Client: Here are the target and the 75-residue minibinder we start from. How does the design sit?

Target, 3-deoxy-manno-octulosonate-8-phosphatase from Pseudomonadota: MVESKAKLVILDIDGVMTDGSKVYGLDGIPFAKSYCDKDFTAIKRLRGSGVHVCFLSGDDRVNAAMADNRNIDFYLARGKDKAEFIPMLSEKYDTHPGDMVYVGDDLFDLSIMCSVGHAFCPSDSCVDVKDACGFENILNCSGGKNVVMRLQEVLLERNLIDDCTMQDIEALDKSETF

Starting design: MTPALRRKRNKLRFVVRVKLRLAGLSDRIDEANAFVDRQFDAAVRAQGPGADPDQAMLDAHARALELIERMKAEQ

Folding the sequences together gives this model.
């Protein structure tokens, strides 16, 4: 049976797009993170393919500004189970949970990973997350090491998304303000 | 039930089991599994023929979270 196309990619950030490291100031508050530029290109490839992309994170420091600079929707899950966001996301992006992709690395991701149609995790995720994901959906990369790039490649290989043109990527580049 | 429904019910059981273990409620996992099965079956029946596994998961998961909070309060 041919599966329907993926319509929404929901990304955790810390431990997925980062290695989980933060740079702390003298006040003990984090003020910087490292993201991988290959992941931002992959997000453009996803969006250029007609796939919606959003972030769902427990931490908005640095992350919310990063998303805003790229015109990517950001949702803060502080104090809520991430699976509680699925009905709102389903309505906002006009998609069923079975056509959603989630990437997470941590125990807080278990419910949403088990609720969406396609769940993935980096190779350095904890055991319970790997069990939720299944061995075929463990990405061959650690958090902060091109996870979204690897995800885009796997989704394309499995015919869950279409490829995009360089013109589509260039259009998205023009819309960025940084 | 269909294999797709069974897979989702088993994922819900897995999530609930991990949450109970982390809460120090491992002795209540069998009770929670029975509850999950009833809620999942009720969600499937409410939809009728051709039930959507993903919707059944969401409905039953919401009930399972409520159960877990009640169990924590009883400690």
């Amino acid at each position: 049976m041919v599966e329907s196309k993926a319509k929404l990619v929901i990304l955790d950030i810390d431990g997925v797009m980062t290695d989980g490291s933060k740079v702390y100031g003298l006040d003990g508050i984090p003020f910087a993170k490292s993201y991988c530029d290959k992941d931002f290109t992959a997000i453009k490839r996803l969006r250029g393919s007609g796939v919606h992309v959003c972030f769902l994170s427990g931490d908005d420091r640095v992350n919310a500004a990063m998303a805003d600079n790229r015109n990517i929707d950001f949702y803060l899950a502080r104090g809520k189970d991430k699976a509680e966001f699925i009905p709102m996301l389903s309505e906002k992006y006009d998609t069923h949970p079975g056509d959603m992709v989630y990437v997470g690395d941590d125990l807080f991701d278990l419910s949403i990973m088990c609720s969406v149609g396609h769940a993935f995790c980096p190779s350095d995720s904890c055991v319970d997350v790997k069990d939720a994901c299944g061995f075929e959906n463990i990405l061959n990369c650690s958090g902060g090491k091109n996870v979204v790039m690897r995800l885009q490649e796997v989704l394309l290989e499995r015919n869950l998304i279409d490829d995009c043109t360089m013109q589509d990527i260039e259009a998205l580049d023009k819309s960025e303000t940084f | 039930m269909t294999p797709a429904l069974r897979r989702k019910r088993n994922k819900l059981r897995f999530v609930v089991r991990v949450k109970l273990r982390l809460a120090g409620l491992s002795d209540r996992i069998d009770e929670a599994n029975a509850f999950v099965d009833r809620q999942f079956d009720a969600a499937v029946r409410a939809q009728g023929p051709g039930a959507d596994p993903d919707q059944a998961m969401l409905d039953a998961h919401a009930r399972a979270l409520e159960l877990i909070e009640r169990m924590k309060a009883e400690q």

Consultant: Every structure and outcome here is computed, and none comes from an experiment. The binder uses helices 1 and 3. On helix 1, K8 hydrogen-bonds to the backbone of target C114, S115 and V116. Binder K11, F14, V15, V18 and L22 cover a patch spanning target L107 to C114 and D128 to A132, while K19 and R21 form salt bridges with target D81 and D128, respectively. From helix 3, D54, M57, L58, H61 and L65 meet a strip that includes target G98, S115, I86, S111 and D81.

Client: What does the first candidate, M71->Y, do?

Consultant: The prediction is essentially unchanged. Neither methionine nor tyrosine at this helix 3 position makes lasting contact with the target, so we keep the starting design as the template, our best so far.

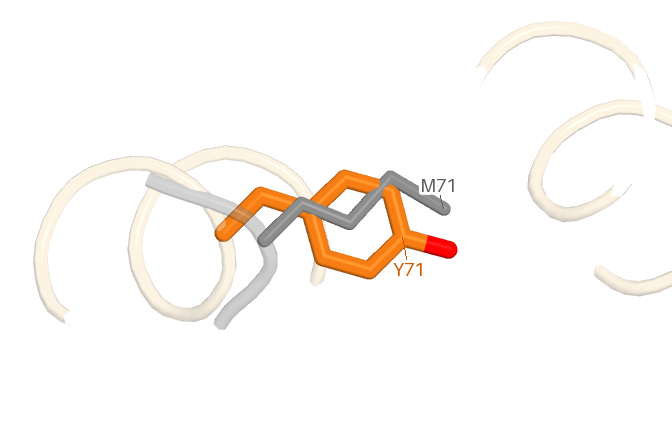
M71->Y, with no target residue near enough to draw; close-ups show the old side chain in gray, the new in orange and target residues in blue. Dashes in these pictures mark polar contacts in a single prediction; only those that persist from model to model count as bonds in the text.

Client: And K8->Q, on helix 1?

Consultant: It comes out far behind in the prediction. Lysine bonds to the backbone of target C114, S115 and V116, whereas with glutamine the model finds no reliable placement for the binder. A shorter, neutral side chain probably cannot replace a charged amine among backbone carbonyls.

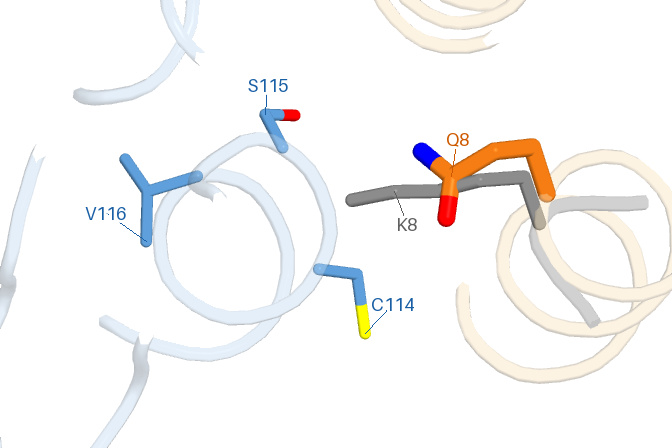
K8->Q beside target C114, S115 and V116.

Client: What about V44->A, on helix 2?

Consultant: The predicted effect is neutral. Neither residue engages the target. Binder K8 loses its bond to target V116, at no evident cost, and the template stays.

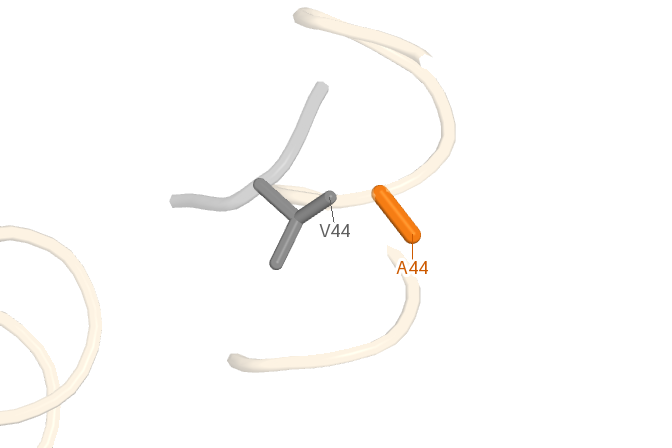
V44->A, with no target residue close enough to show.

Client: How does A56->V fare?

Consultant: It comes out about level in the prediction. Although on helix 3, this position has no steady contact before or after, so the extra bulk has nothing on the target to cover.

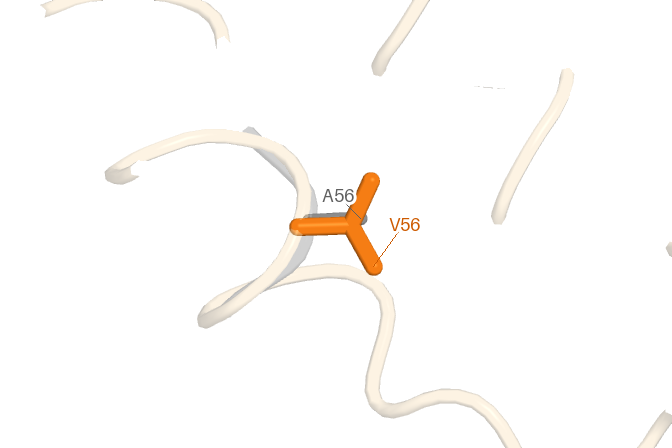
A56->V, with no target residue within drawing range.

Client: Suppose we make V18->P.

Consultant: That candidate is much less likely to bind, by the model. Proline still rests against target L110 and D128, as valine does, but binder K8 loses all its backbone bonds. Proline lacks the amide hydrogen a helix needs, so it may distort helix 1 and displace that lysine.

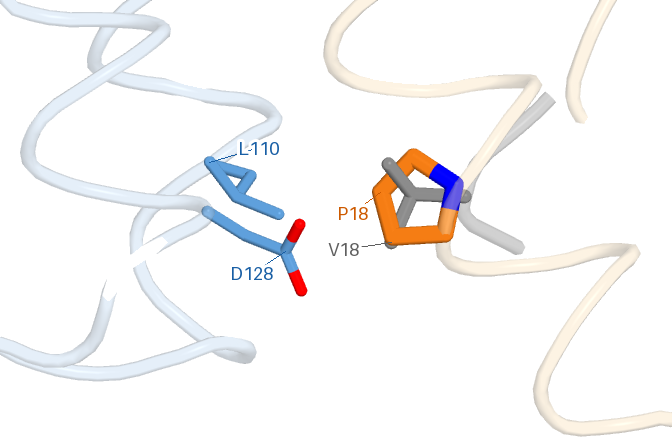
V18->P with target L110 and D128.

Client: What happens with L22->S?

Consultant: The model sees little difference. Leucine lies against target L107, and serine only grazes it, while binder F14 picks up target L110. Either the leucine contact matters little or the new one compensates. The template keeps L22.

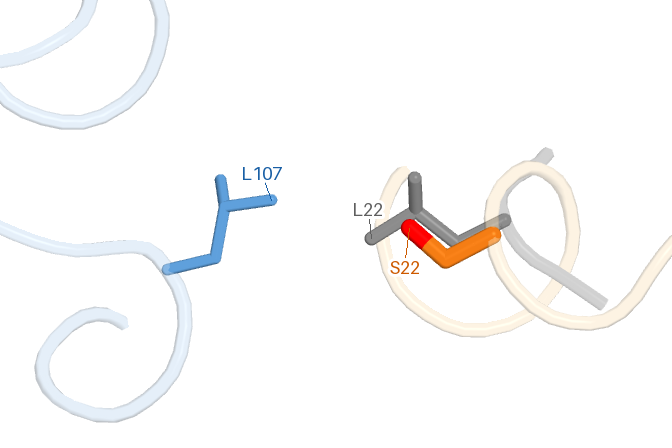
L22->S next to target L107.

Client: And L65->M, on helix 3?

Consultant: The predicted effect is positive, and this becomes the template. Leucine presses against target D81, while methionine hardly reaches it, so added contact is not the explanation. Perhaps a flexible, unbranched chain avoids crowding a carboxylate that prefers water.

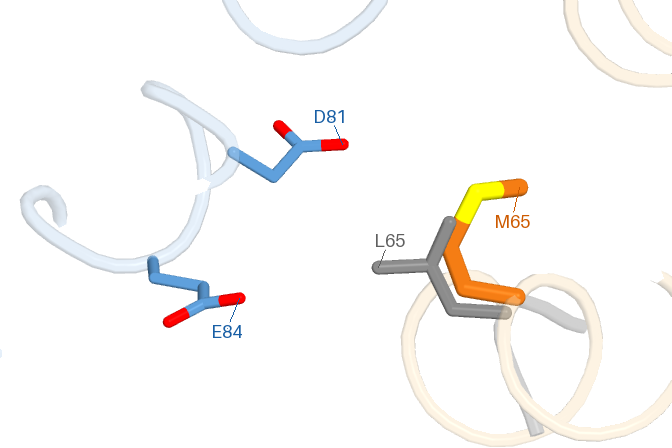
L65->M near target D81 and E84.

Client: What does M57->F do on that template?

Consultant: It comes out ahead in the prediction, so F57 joins M65. Both side chains sit on target C114 and S115, and binder K8 gives up its bond to target V116. With the partners unchanged, I can only infer that a rigid, flat ring covers that surface better.

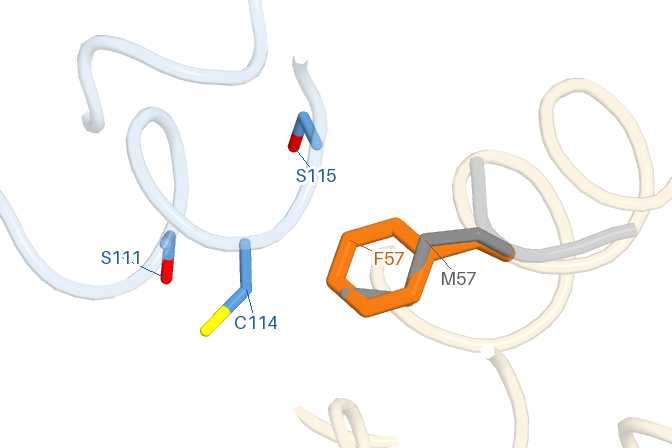
M57->F with target S111, C114 and S115.

Client: How about V18->F?

Consultant: It is far inferior by the score. The ring adds target L107 to valine's partners, L110 and D128. Binder F14 also gains target L110, and K19 pairs with target D81. However, F14 leaves target D131 and A132, and R21 loses its salt bridge to target D128. The bulk seems to push neighboring side chains out of place, so V18 stays.

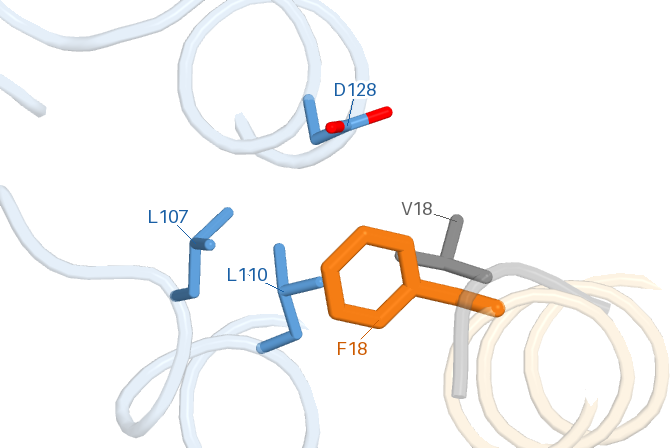
V18->F among target L107, L110 and D128.

Client: What is the result for R21->Y?

Consultant: The predicted effect is strongly negative. Arginine pairs with target D128, and with tyrosine no dependable binding arrangement emerges. A neutral ring cannot form that salt bridge, which suggests the charge pair helps position helix 1.

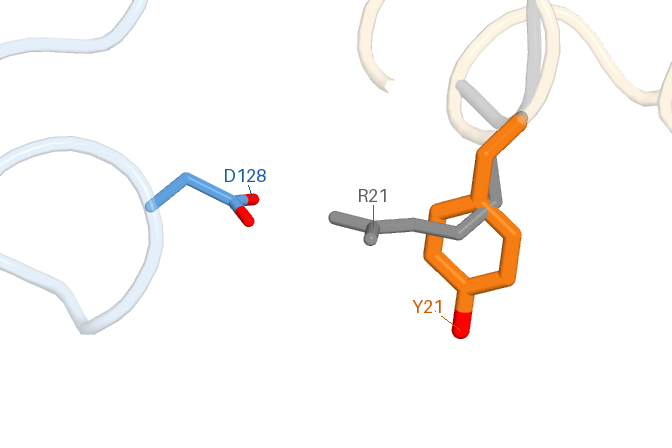
R21->Y by target D128, with the variant laid onto the template's pose.

Client: And H61->S?

Consultant: This swap falls well behind in the prediction. Histidine both hydrogen-bonds to target S111 and nestles against it. Serine holds no steady contact, and the binder sits differently. Though polar, it is presumably too short to span the gap.

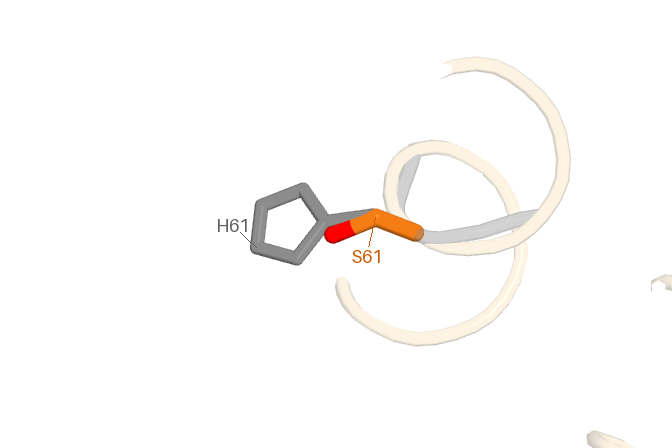
H61->S, with the old binder laid onto the new pose and no target residue near enough to draw.

Client: Where does F14->W land?

Consultant: It is less likely to bind, by the model. Tryptophan keeps phenylalanine's contacts with target C114, D128, D131 and A132 and adds L110, while binder K19 pairs with target D81. The contacts do not explain the decline, though the larger ring may fit less comfortably. We keep F14.

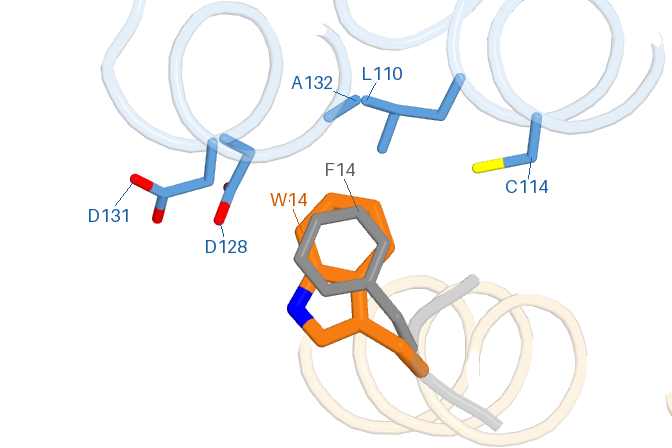
F14->W with target L110, C114, D128, D131 and A132.

Client: What about K8->R?

Consultant: It is inferior by the score. The template's lysine bonds to the backbone of target C114 and S115, and arginine to that of C114 and V116. The charge is preserved, so shape probably matters too: a compact amine may suit this site better than a broad guanidinium group.

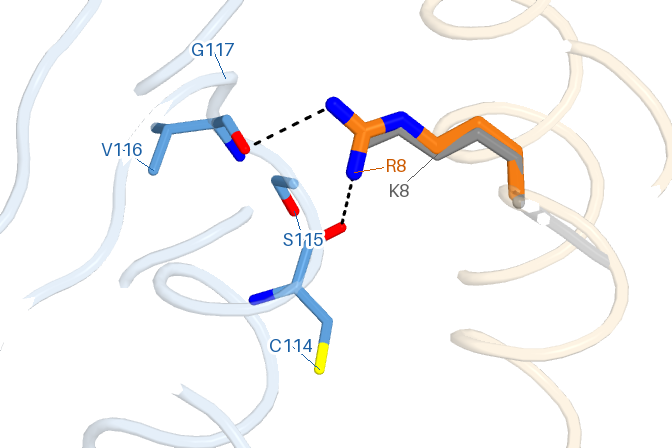
K8->R alongside target C114, S115, V116 and G117.

Client: How does M65->Y turn out?

Consultant: The predicted effect is sharply negative. Methionine just brushes target D81, and tyrosine leaves the model unsure where the binder goes. Taken with the leucine result, this suggests the position tolerates a pliable chain better than a branched or bulky one.

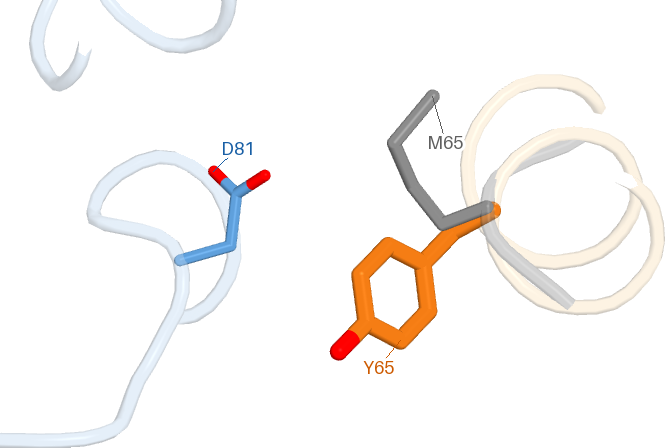
M65->Y near target D81, with the variant superimposed on the template's pose.

Client: And D54->Y, on helix 3?

Consultant: The candidate is superior by the score and becomes the template. In the previous template, aspartate touches target H96 and P97 and hydrogen-bonds to H96 and the G98 backbone. Tyrosine gives up those bonds but lies across target H96, P97, G98, S115, V116 and G117. Binder K8 loses its bond to target S115. The ring's broad cover of the loops, where glycines leave the backbone exposed, plausibly outweighs those losses.

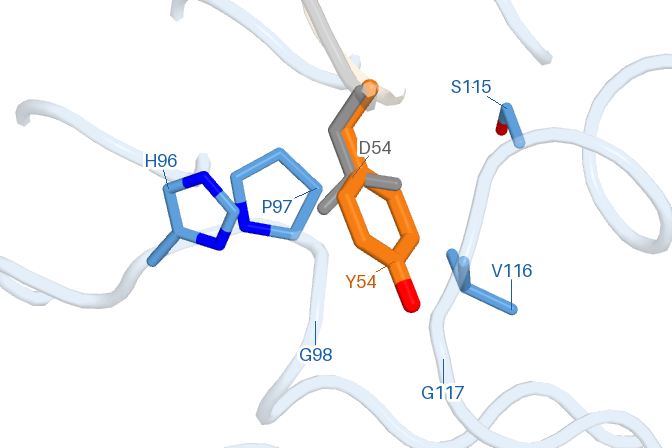
D54->Y with target H96, P97, G98, S115, V116 and G117.

Client: Which design is best overall?

Consultant: The one carrying D54->Y/M57->F/L65->M, all on helix 3. It is much more likely to bind than the start, by the model, and its interface is predicted with confidence. In it, binder D52, on a loop, also hydrogen-bonds to target H96.

Final design: MTPALRRKRNKLRFVVRVKLRLAGLSDRIDEANAFVDRQFDAAVRAQGPGADPYQAFLDAHARAMELIERMKAEQ

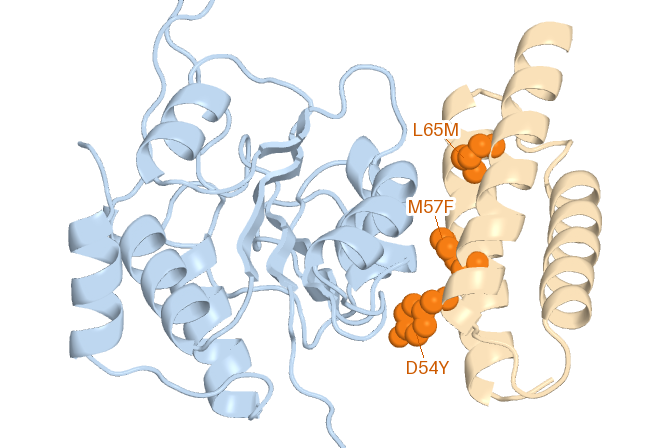
The final complex, with the target in pale blue, the binder in pale orange and side chains that differ from the start as orange spheres.

Client: So what does this target want from a binder?

Consultant: The predictions favor specific polar anchors: binder K8 at the backbone of target C114, R21 paired with target D128, and H61 reaching target S111. On helix 1, they prefer a compact, helix-compatible valine at 18 and phenylalanine over tryptophan at 14. On helix 3, they favor aromatic rings at 54 and 57, over the target's loops and C114 and S115, and a flexible methionine at 65 near target D81. Binder positions 22, 44, 56 and 71 tolerate the swaps tried.

They argue against replacing the anchors, even with arginine at 8, against proline at 18, and against large rings at 18 or 65. Extra contacts alone are a poor guide, especially when they cost an anchor its partner.